A nanobody interface on a YneB family resolvase-like protein

The binder covers a largely helical surface of a YneB family resolvase-like protein from Bacillales, where charged side chains lie beside a small hydrophobic patch. It is a 115-residue nanobody, numbered sequentially along the chain rather than by an antibody scheme.

Target sequence: MNAIIYARVSTVKEEQETSLKRQEEELLALAAMHKMNVVKVIKEKASGYDLDRDGVFEMLAALKEESIDAVLIQDETRLGRGQAKIALLHCLFKENVKVYSVFHRGELELSEADEMVIERV

Starting nanobody: QVQLQESGGGLVQPGGSLRLSCAASGSVSNIKFMGWYRQPPGKQREWVATIYSSGFITYADSVKGRFAISRDNAKNTVYLQMNDLKPEDTAVYYCNADVDMEESWGQGTQVTVSS

Predicted complex (target, then binder):
């Protein structure tokens, strides 16, 4: 099972650099727990309110260049906020890519309402 | 906003134990996780342990098996039990908490491990 690790913080403050290091360590441990092969680690300092971020472009490019089965995150807020979060989750769902979170120690758990919006067809 | 207050730091001999506490106040209902970091003398702040509101706990490799993080939900307080302390554990220990992707930090408590 091939995985991408994605970590994000909203600011460039020094304290947020330690948050990125923590996220990476936790996500590597989560990947090992689930016996995943980590093919890419993406860490970025960017706002989560839209998808126009280098880390998202890097993630989507990797989905096309590699056989990726999962994206690993701390929790769903790392993907984004509001509509940006939903849009990115929808893209991953359409690409048959699972989302795992440290918060859930496994596959991301969303509300039924959020699942319906992400899966709508 | 969340305010954090650490306590329990001090001077201890190698092989000794300390228990740190971090009390959270303010808008505590939406805390996603709380945790501990430390800043050794002349070094950058480094992660120690995290406890998620889901109950999941994570540790840095350097403290695994020696340190234990726990939470008292009734008091919105997180503890760090530090056992088998070594001189390299000497640092200012900072509590943090995450609410809606914003991490708040305490002022820190000094831990000194020296013979």
């Amino acid at each position: 099972m091939n995985a991408i690790i994605y970590a994000r913080v909203s600011t460039v403050k020094e304290e947020q650099e330690t948050s990125l290091k923590r996220q990476e360590e936790e996500l590597l441990a989560l990947a090992a727990m689930h016996k995943m092969n980590v093919v890419k680690v993406i860490k970025e300092k960017a706002s989560g309110y839209d998808l126009d971020r280098d880390g998202v472009f890097e993630m989507l490019a990797a989905l096309k260049e590699e056989s990726i089965d999962a994206v690993l995150i701390q929790d769903e807020t790392r993907l984004g906020r509001g509509q940006a979060k939903i849009a990115l989750l929808h893209c991953l769902f359409k690409e048959n890519v699972k989302v795992y979170s440290v918060f859930h120690r496994g596959e991301l758990e969303l509300s039924e309402a959020d699942e319906m919006v992400i899966e709508r067809v | 906003q969340v305010q954090l207050q650490e306590s329990g730091g001090g001077l201890v001999q190698p092989g000794g134990s300390l228990r740190l506490s971090c009390a959270a106040s303010g808008s505590v209902s939406n805390i996603k996780f709380m945790g501990w970091y430390r800043q050794p003398p002349g070094k950058q702040r480094e992660w120690v342990a995290t406890i998620y509101s889901s109950g999941f706990i994570t540790y840095a490799d350097s403290v695994k098996g020696r340190f234990a993080i726990s939470r008292d939900n009734a008091k919105n307080t997180v503890y760090l039990q530090m056992n088998d302390l070594k001189p390299e554990d000497t640092a200012v220990y900072y509590c943090n908490a995450d609410v809606d992707m914003e991490e708040s930090w305490g002022q820190g408590t000094q831990v000194t491990v020296s013979s």

Initially, the nanobody's CDR1 touches target R22, Q74, D75 and F103, and its framework rests against T18, R22, E25 and E26 of the target. CDR2 spans target R22, E26 and the V102/F103 patch, while CDR3 reaches target S19, R22, T77, R78 and R81. All structures and binding changes here are computed, not measured. Each step makes substitutions in the template, meaning the best nanobody so far, and is compared with it.

With T58→P in CDR2, predicted binding to the target drops. Threonine both packs against target E26 and hydrogen-bonds to it, whereas proline keeps only the packing. Binder T50 picks up a hydrogen bond to E26, but binder D100 loses its backbone bond to target R81. Proline's constraint on the backbone may be the difficulty, and the template keeps T58.

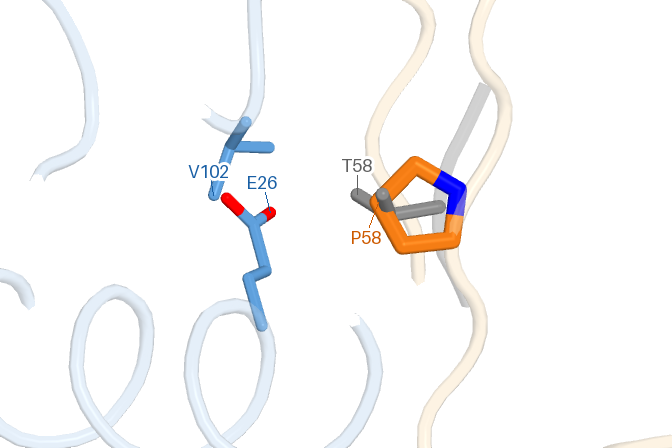
T58→P near target E26 and V102, with the old side chain gray, the new one orange and target residues blue. Each close-up shows one of several predicted models, with close polar atoms joined by dashes; the description keeps to bonds found in a majority of the models.

Swapped into the template, S53→R in CDR2 severely impairs predicted binding. Serine only grazes target F103, and arginine lies more fully against it. The added contact does not explain the loss, although a bulky, charged residue may suit this part of the loop poorly. S53 stays.

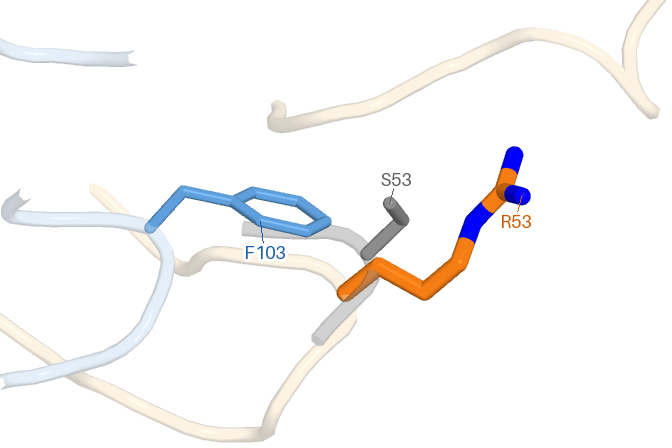
S53→R beside target F103.

Bearing K32→L in CDR1, the nanobody is expected to bind with about the same strength. Leucine preserves lysine's packing against target D75 and F103 but cannot form its salt bridge with D75. That bridge therefore appears dispensable, at least when a hydrophobic side chain takes over. The template is unchanged.

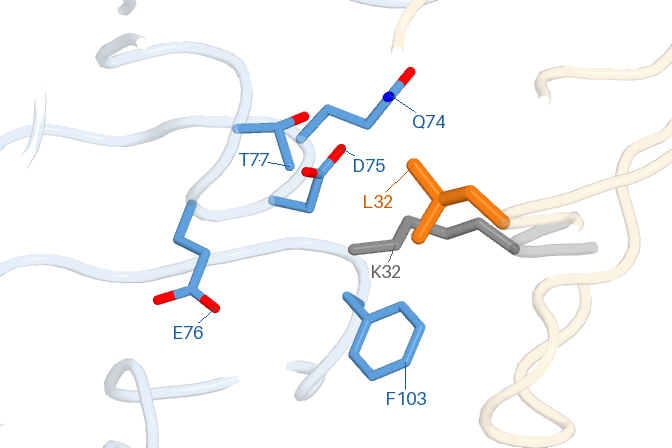
K32→L among target Q74, D75, T77 and F103.

Relative to the template, T50→Y + D100→S makes the modelled interaction much weaker. In the template, T50 of CDR2 lightly touches target R22 and E26, and D100 of CDR3 holds target R81 through a salt bridge and a backbone hydrogen bond. The variant cannot be placed reliably on the target, so its contacts are unknown. Crowding at position 50 and loss of the acid are both plausible causes, and neither substitution is kept.

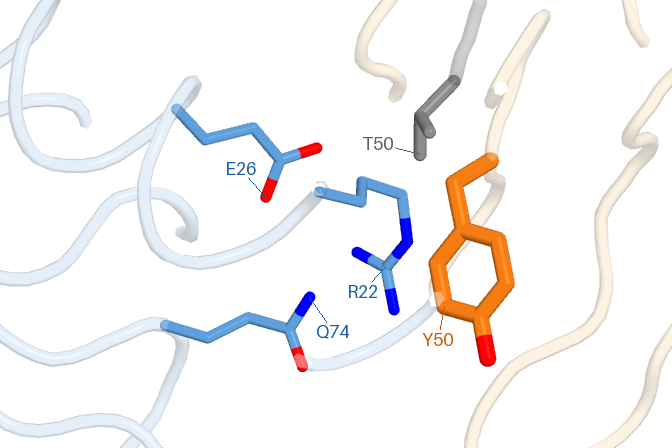
T50→Y near target R22, E26 and Q74.

When M101→V + E103→Y is introduced into CDR3, predicted binding is weakened. The shorter valine still meets target R78 and R81 but loses methionine's contact with T77. Tyrosine retains a hydrogen bond to target S19 and replaces glutamate's salt bridge to R22 with a hydrogen bond. Reduced reach or lost charge could account for the result, and the pair is dropped.

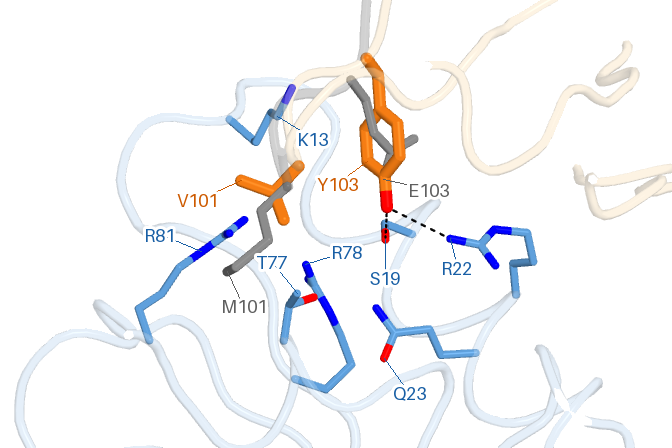
M101→V + E103→Y near target S19, R22, T77, R78 and R81.

Given F33→S + T50→H, computed binding falls sharply. Phenylalanine in CDR1 lies against target R22 and Q74, while serine merely brushes R22. Histidine at position 50 gains packing against R22 and binder D98 gains a salt bridge to it, but framework W47 loses contact with target E26. Moving bulk from position 33 to position 50 seems a poor exchange, so the template stands.

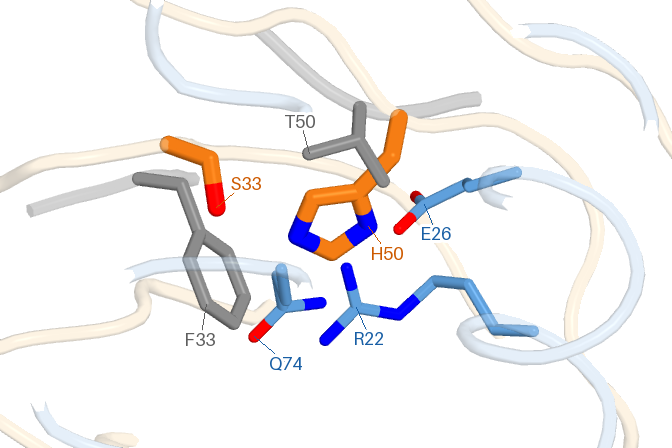
F33→S + T50→H near target R22, E26 and Q74.

Placed in the template, F33→R boosts predicted binding. Arginine keeps the packing against target R22, gives up that against Q74, and brings two positive charges close together, so its own contacts do not explain the gain. The benefit may be indirect, since binder T50 now hydrogen-bonds to target E26, D98 hydrogen-bonds to target Q74, and M101 reaches target G48. Binder D100 loses its backbone bond to target R81. This variant becomes the template.

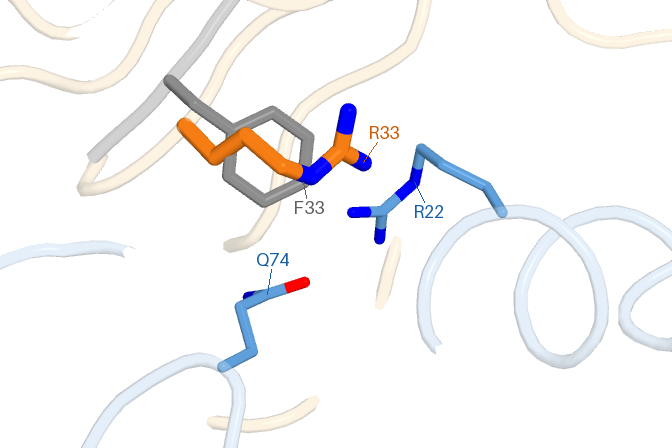
F33→R beside target R22 and Q74.

Carrying Y52→W + M101→S, the nanobody is predicted to bind less strongly. Tryptophan in CDR2 retains tyrosine's packing against target E26, Q74, V102 and F103 and its hydrogen bond to E26, but not the bond to R22. Methionine covers target G48, Y49, T77, G80 and R81, whereas serine only skims R81. Binder S54 also disengages from target F103. The effects cannot be separated, and both substitutions are discarded.

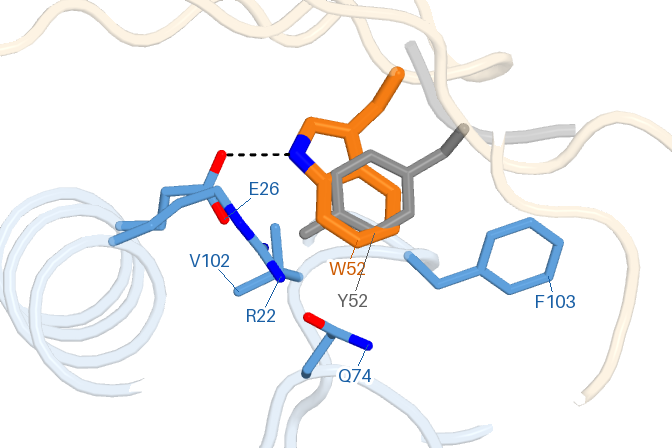
Y52→W among target R22, E26, Q74, V102 and F103.

Compared with the template, S54→K in CDR2 makes the modelled interaction neither appreciably stronger nor weaker. Serine's hydrogen bond to the backbone of target F103 disappears, while lysine still rests against that residue. Packing by the long side chain may compensate, or the bond may contribute little. The template retains S54.

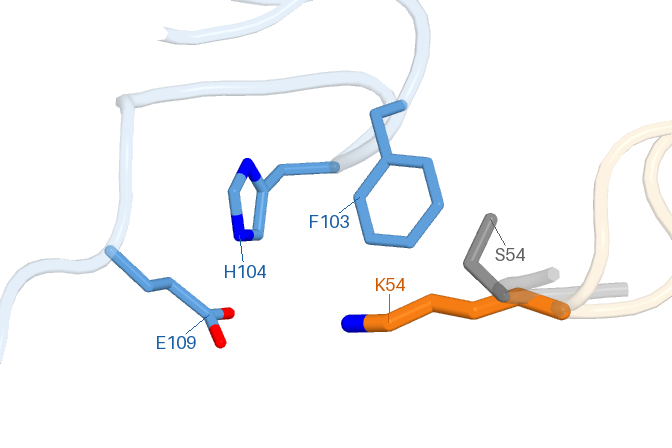
S54→K near target F103, H104 and E109.

When Y52→H + D100→E enters the template, predicted binding is greatly weakened. The smaller histidine keeps contact with target E26 and V102 but loses R22, Q74 and F103. Glutamate at position 100 has aspartate's charge yet finds no stable partner, so the salt bridge to target R81 is gone. Size and geometry may matter at either site, and the pair is not adopted.

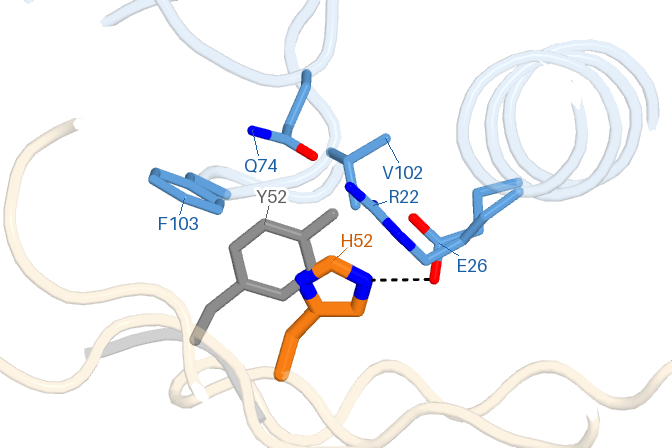
Y52→H among target R22, E26, Q74, V102 and F103.

Predicted binding drops with S53→Y + S54→A. Tyrosine touches target F103 no more than serine does, and alanine keeps the packing against F103 without the backbone hydrogen bond. Lysine at position 54 loses that same bond harmlessly, which points tentatively to bulk at position 53, although alanine is not tested alone. Both serines remain.

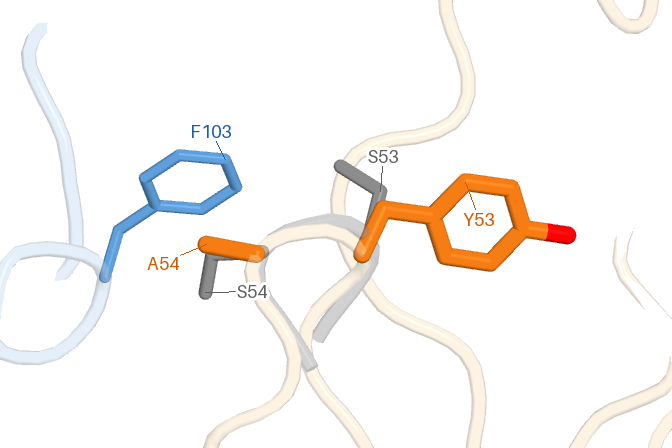
S53→Y + S54→A beside target F103.

Swapped into the template, R33→Y + S54→K strongly impairs computed binding. Tyrosine replaces the like-charge pairing at target R22 with a hydrogen bond, which looks favorable locally. However, the bonds from binder T50 to target E26 and from binder D98 to target Q74, both gained with R33, disappear. Lysine again packs against target F103 and is neutral alone, so R33→Y is the likely cause. The template is retained.

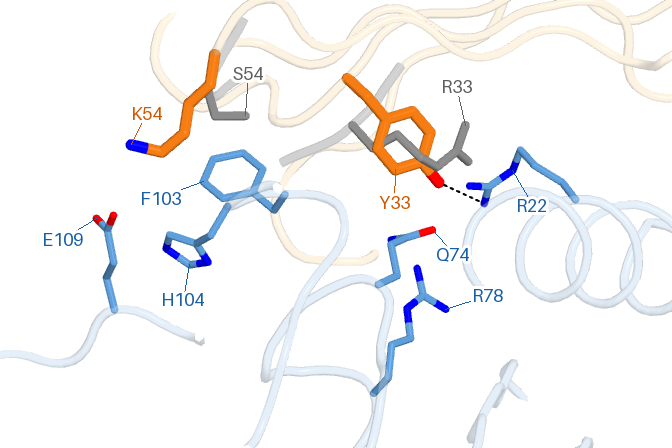
R33→Y + S54→K near target R22, Q74, R78, F103 and E109.

Bearing S54→K + T58→L, the nanobody is expected to bind more strongly. Both new CDR2 residues give up a hydrogen bond and keep their packing, lysine against target F103 and leucine against target E26. Binder Y37, T50 and F56 gain packing against target R22, E26 and M33, respectively, although the links from binder Y52 to target R22 and from binder D100 to target R81 lapse. Because S54→K alone is neutral, leucine probably drives the gain, perhaps by letting the surfaces settle together without proline's backbone constraint. Both substitutions join the template.

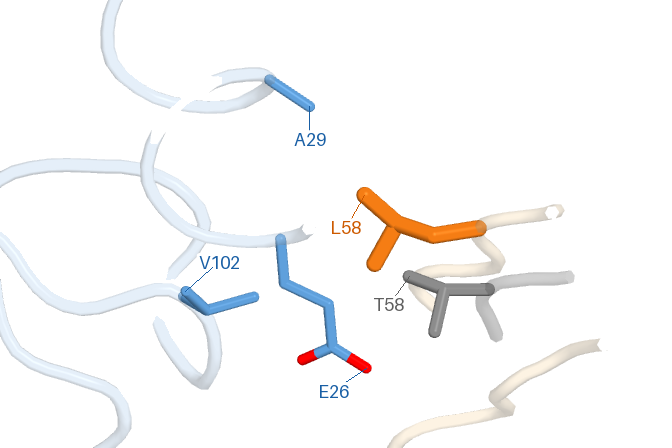
T58→L near target E26, A29 and V102.

Relative to this template, Y52→N + E102→Q makes the predicted interaction far weaker, and no dependable bound arrangement emerges. Binder E102 in CDR3 has no persistent target contact to lose, whereas Y52 hydrogen-bonds to target E26 and packs against E26, Q74, V102 and F103. Removal of the ring is the more natural explanation, though it is not isolated. Neither substitution is carried forward.

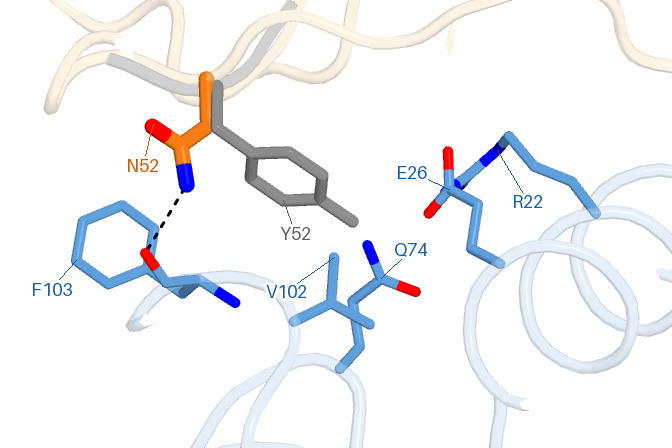
Y52→N among target R22, E26, Q74, V102 and F103.

When E102→S + E103→Q is introduced into CDR3, modelled binding is greatly weakened. Serine only brushes target K13, and glutamine trades a hydrogen bond to target S19 and a salt bridge to R22 for faint contact with E15 and S19. Binder D98 also loses its links to target Q74 and R78. Removing two negative charges near an arginine-rich surface may unsettle the whole loop, and the template keeps both glutamates.

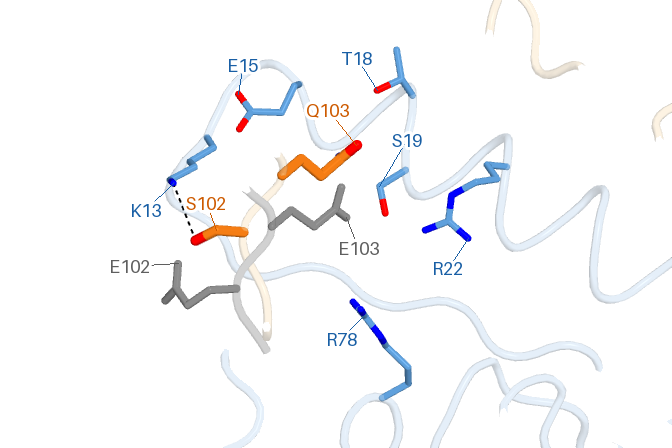
E102→S + E103→Q near target K13, E15, S19, R22 and R78.

With K32→I + D98→E, predicted binding rises. Isoleucine keeps the packing against target F103 and gives up the salt bridge to D75. Glutamate in CDR3 preserves aspartate's salt bridges to target R22 and R78 and its hydrogen bond to Q74, despite lying near the acidic D75. Elsewhere, binder Y52 and D100 regain their links to target R22 and R81, and K54 pairs with target E109, while binder E103 releases target S19 and R22. The longer acid may let the loop sit better, but neither substitution is tested alone. The pair forms the new template.

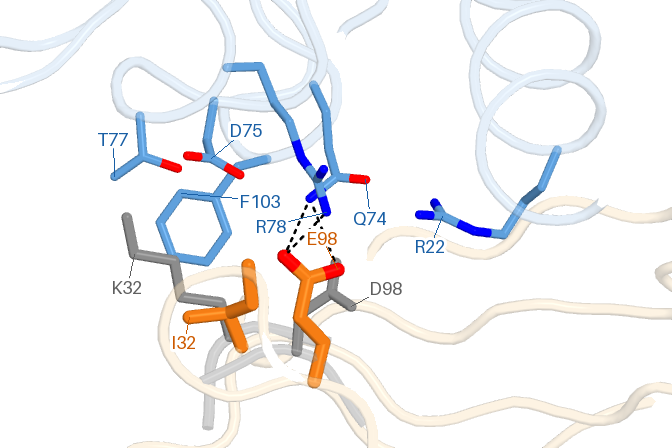
K32→I + D98→E near target R22, Q74, D75, R78 and F103.

Swapped into the template, D100→Y + E103→I severely impairs predicted binding. Tyrosine makes only a glancing contact with target R81, where aspartate forms a salt bridge. Isoleucine removes the like-charge approach of binder E103 to target E14 but gains no lasting contact. The lost bridge or the reduced negative charge of CDR3 could be responsible, and the pair is discarded.

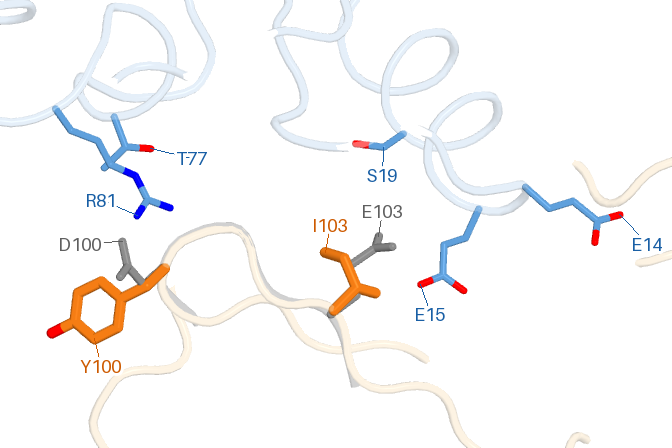
D100→Y + E103→I near target E14, E15, S19, T77 and R81.

The best design overall carries K32→I + F33→R + S54→K + T58→L + D98→E. It has a confidently modelled interface and is predicted to bind much more strongly than the starting nanobody.

Final nanobody: QVQLQESGGGLVQPGGSLRLSCAASGSVSNIIRMGWYRQPPGKQREWVATIYSKGFILYADSVKGRFAISRDNAKNTVYLQMNDLKPEDTAVYYCNAEVDMEESWGQGTQVTVSS

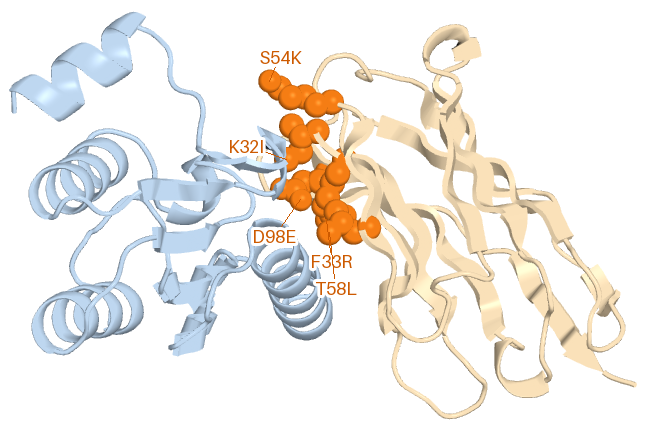
The final complex, with the target pale blue, the binder pale orange and side chains that differ from the start as orange spheres.

The predictions favor a binder that combines packing around target E26, V102 and F103 with acidic side chains facing target R22, R78 and R81. Tyrosine at binder position 52 links the two regions, hydrogen-bonding to target R22, E26 and Q74 while covering the hydrophobic patch. Around it, the favored design has threonine at 50, leucine at 58, isoleucine at 32 and lysine at 54, with Y37, W47 and F56 supplying further aromatic packing. Arginine is preferred at binder position 33 despite the nearby positive charges. In CDR3, glutamate at 98 bridges target R22 and R78, aspartate at 100 pairs with target R81, and methionine at 101 provides a long hydrophobic contact with target T77 and R78.

The predictions disfavor proline at binder position 58, arginine at 53 and tyrosine at 33. On the weaker evidence of paired substitutions, they also argue against rings at 50 or 53, replacing Y52 or D100, shortening M101, and stripping acids from CDR3. The salt bridge from binder position 32 and the hydrogen bonds from positions 54 and 58 appear expendable when packing is preserved.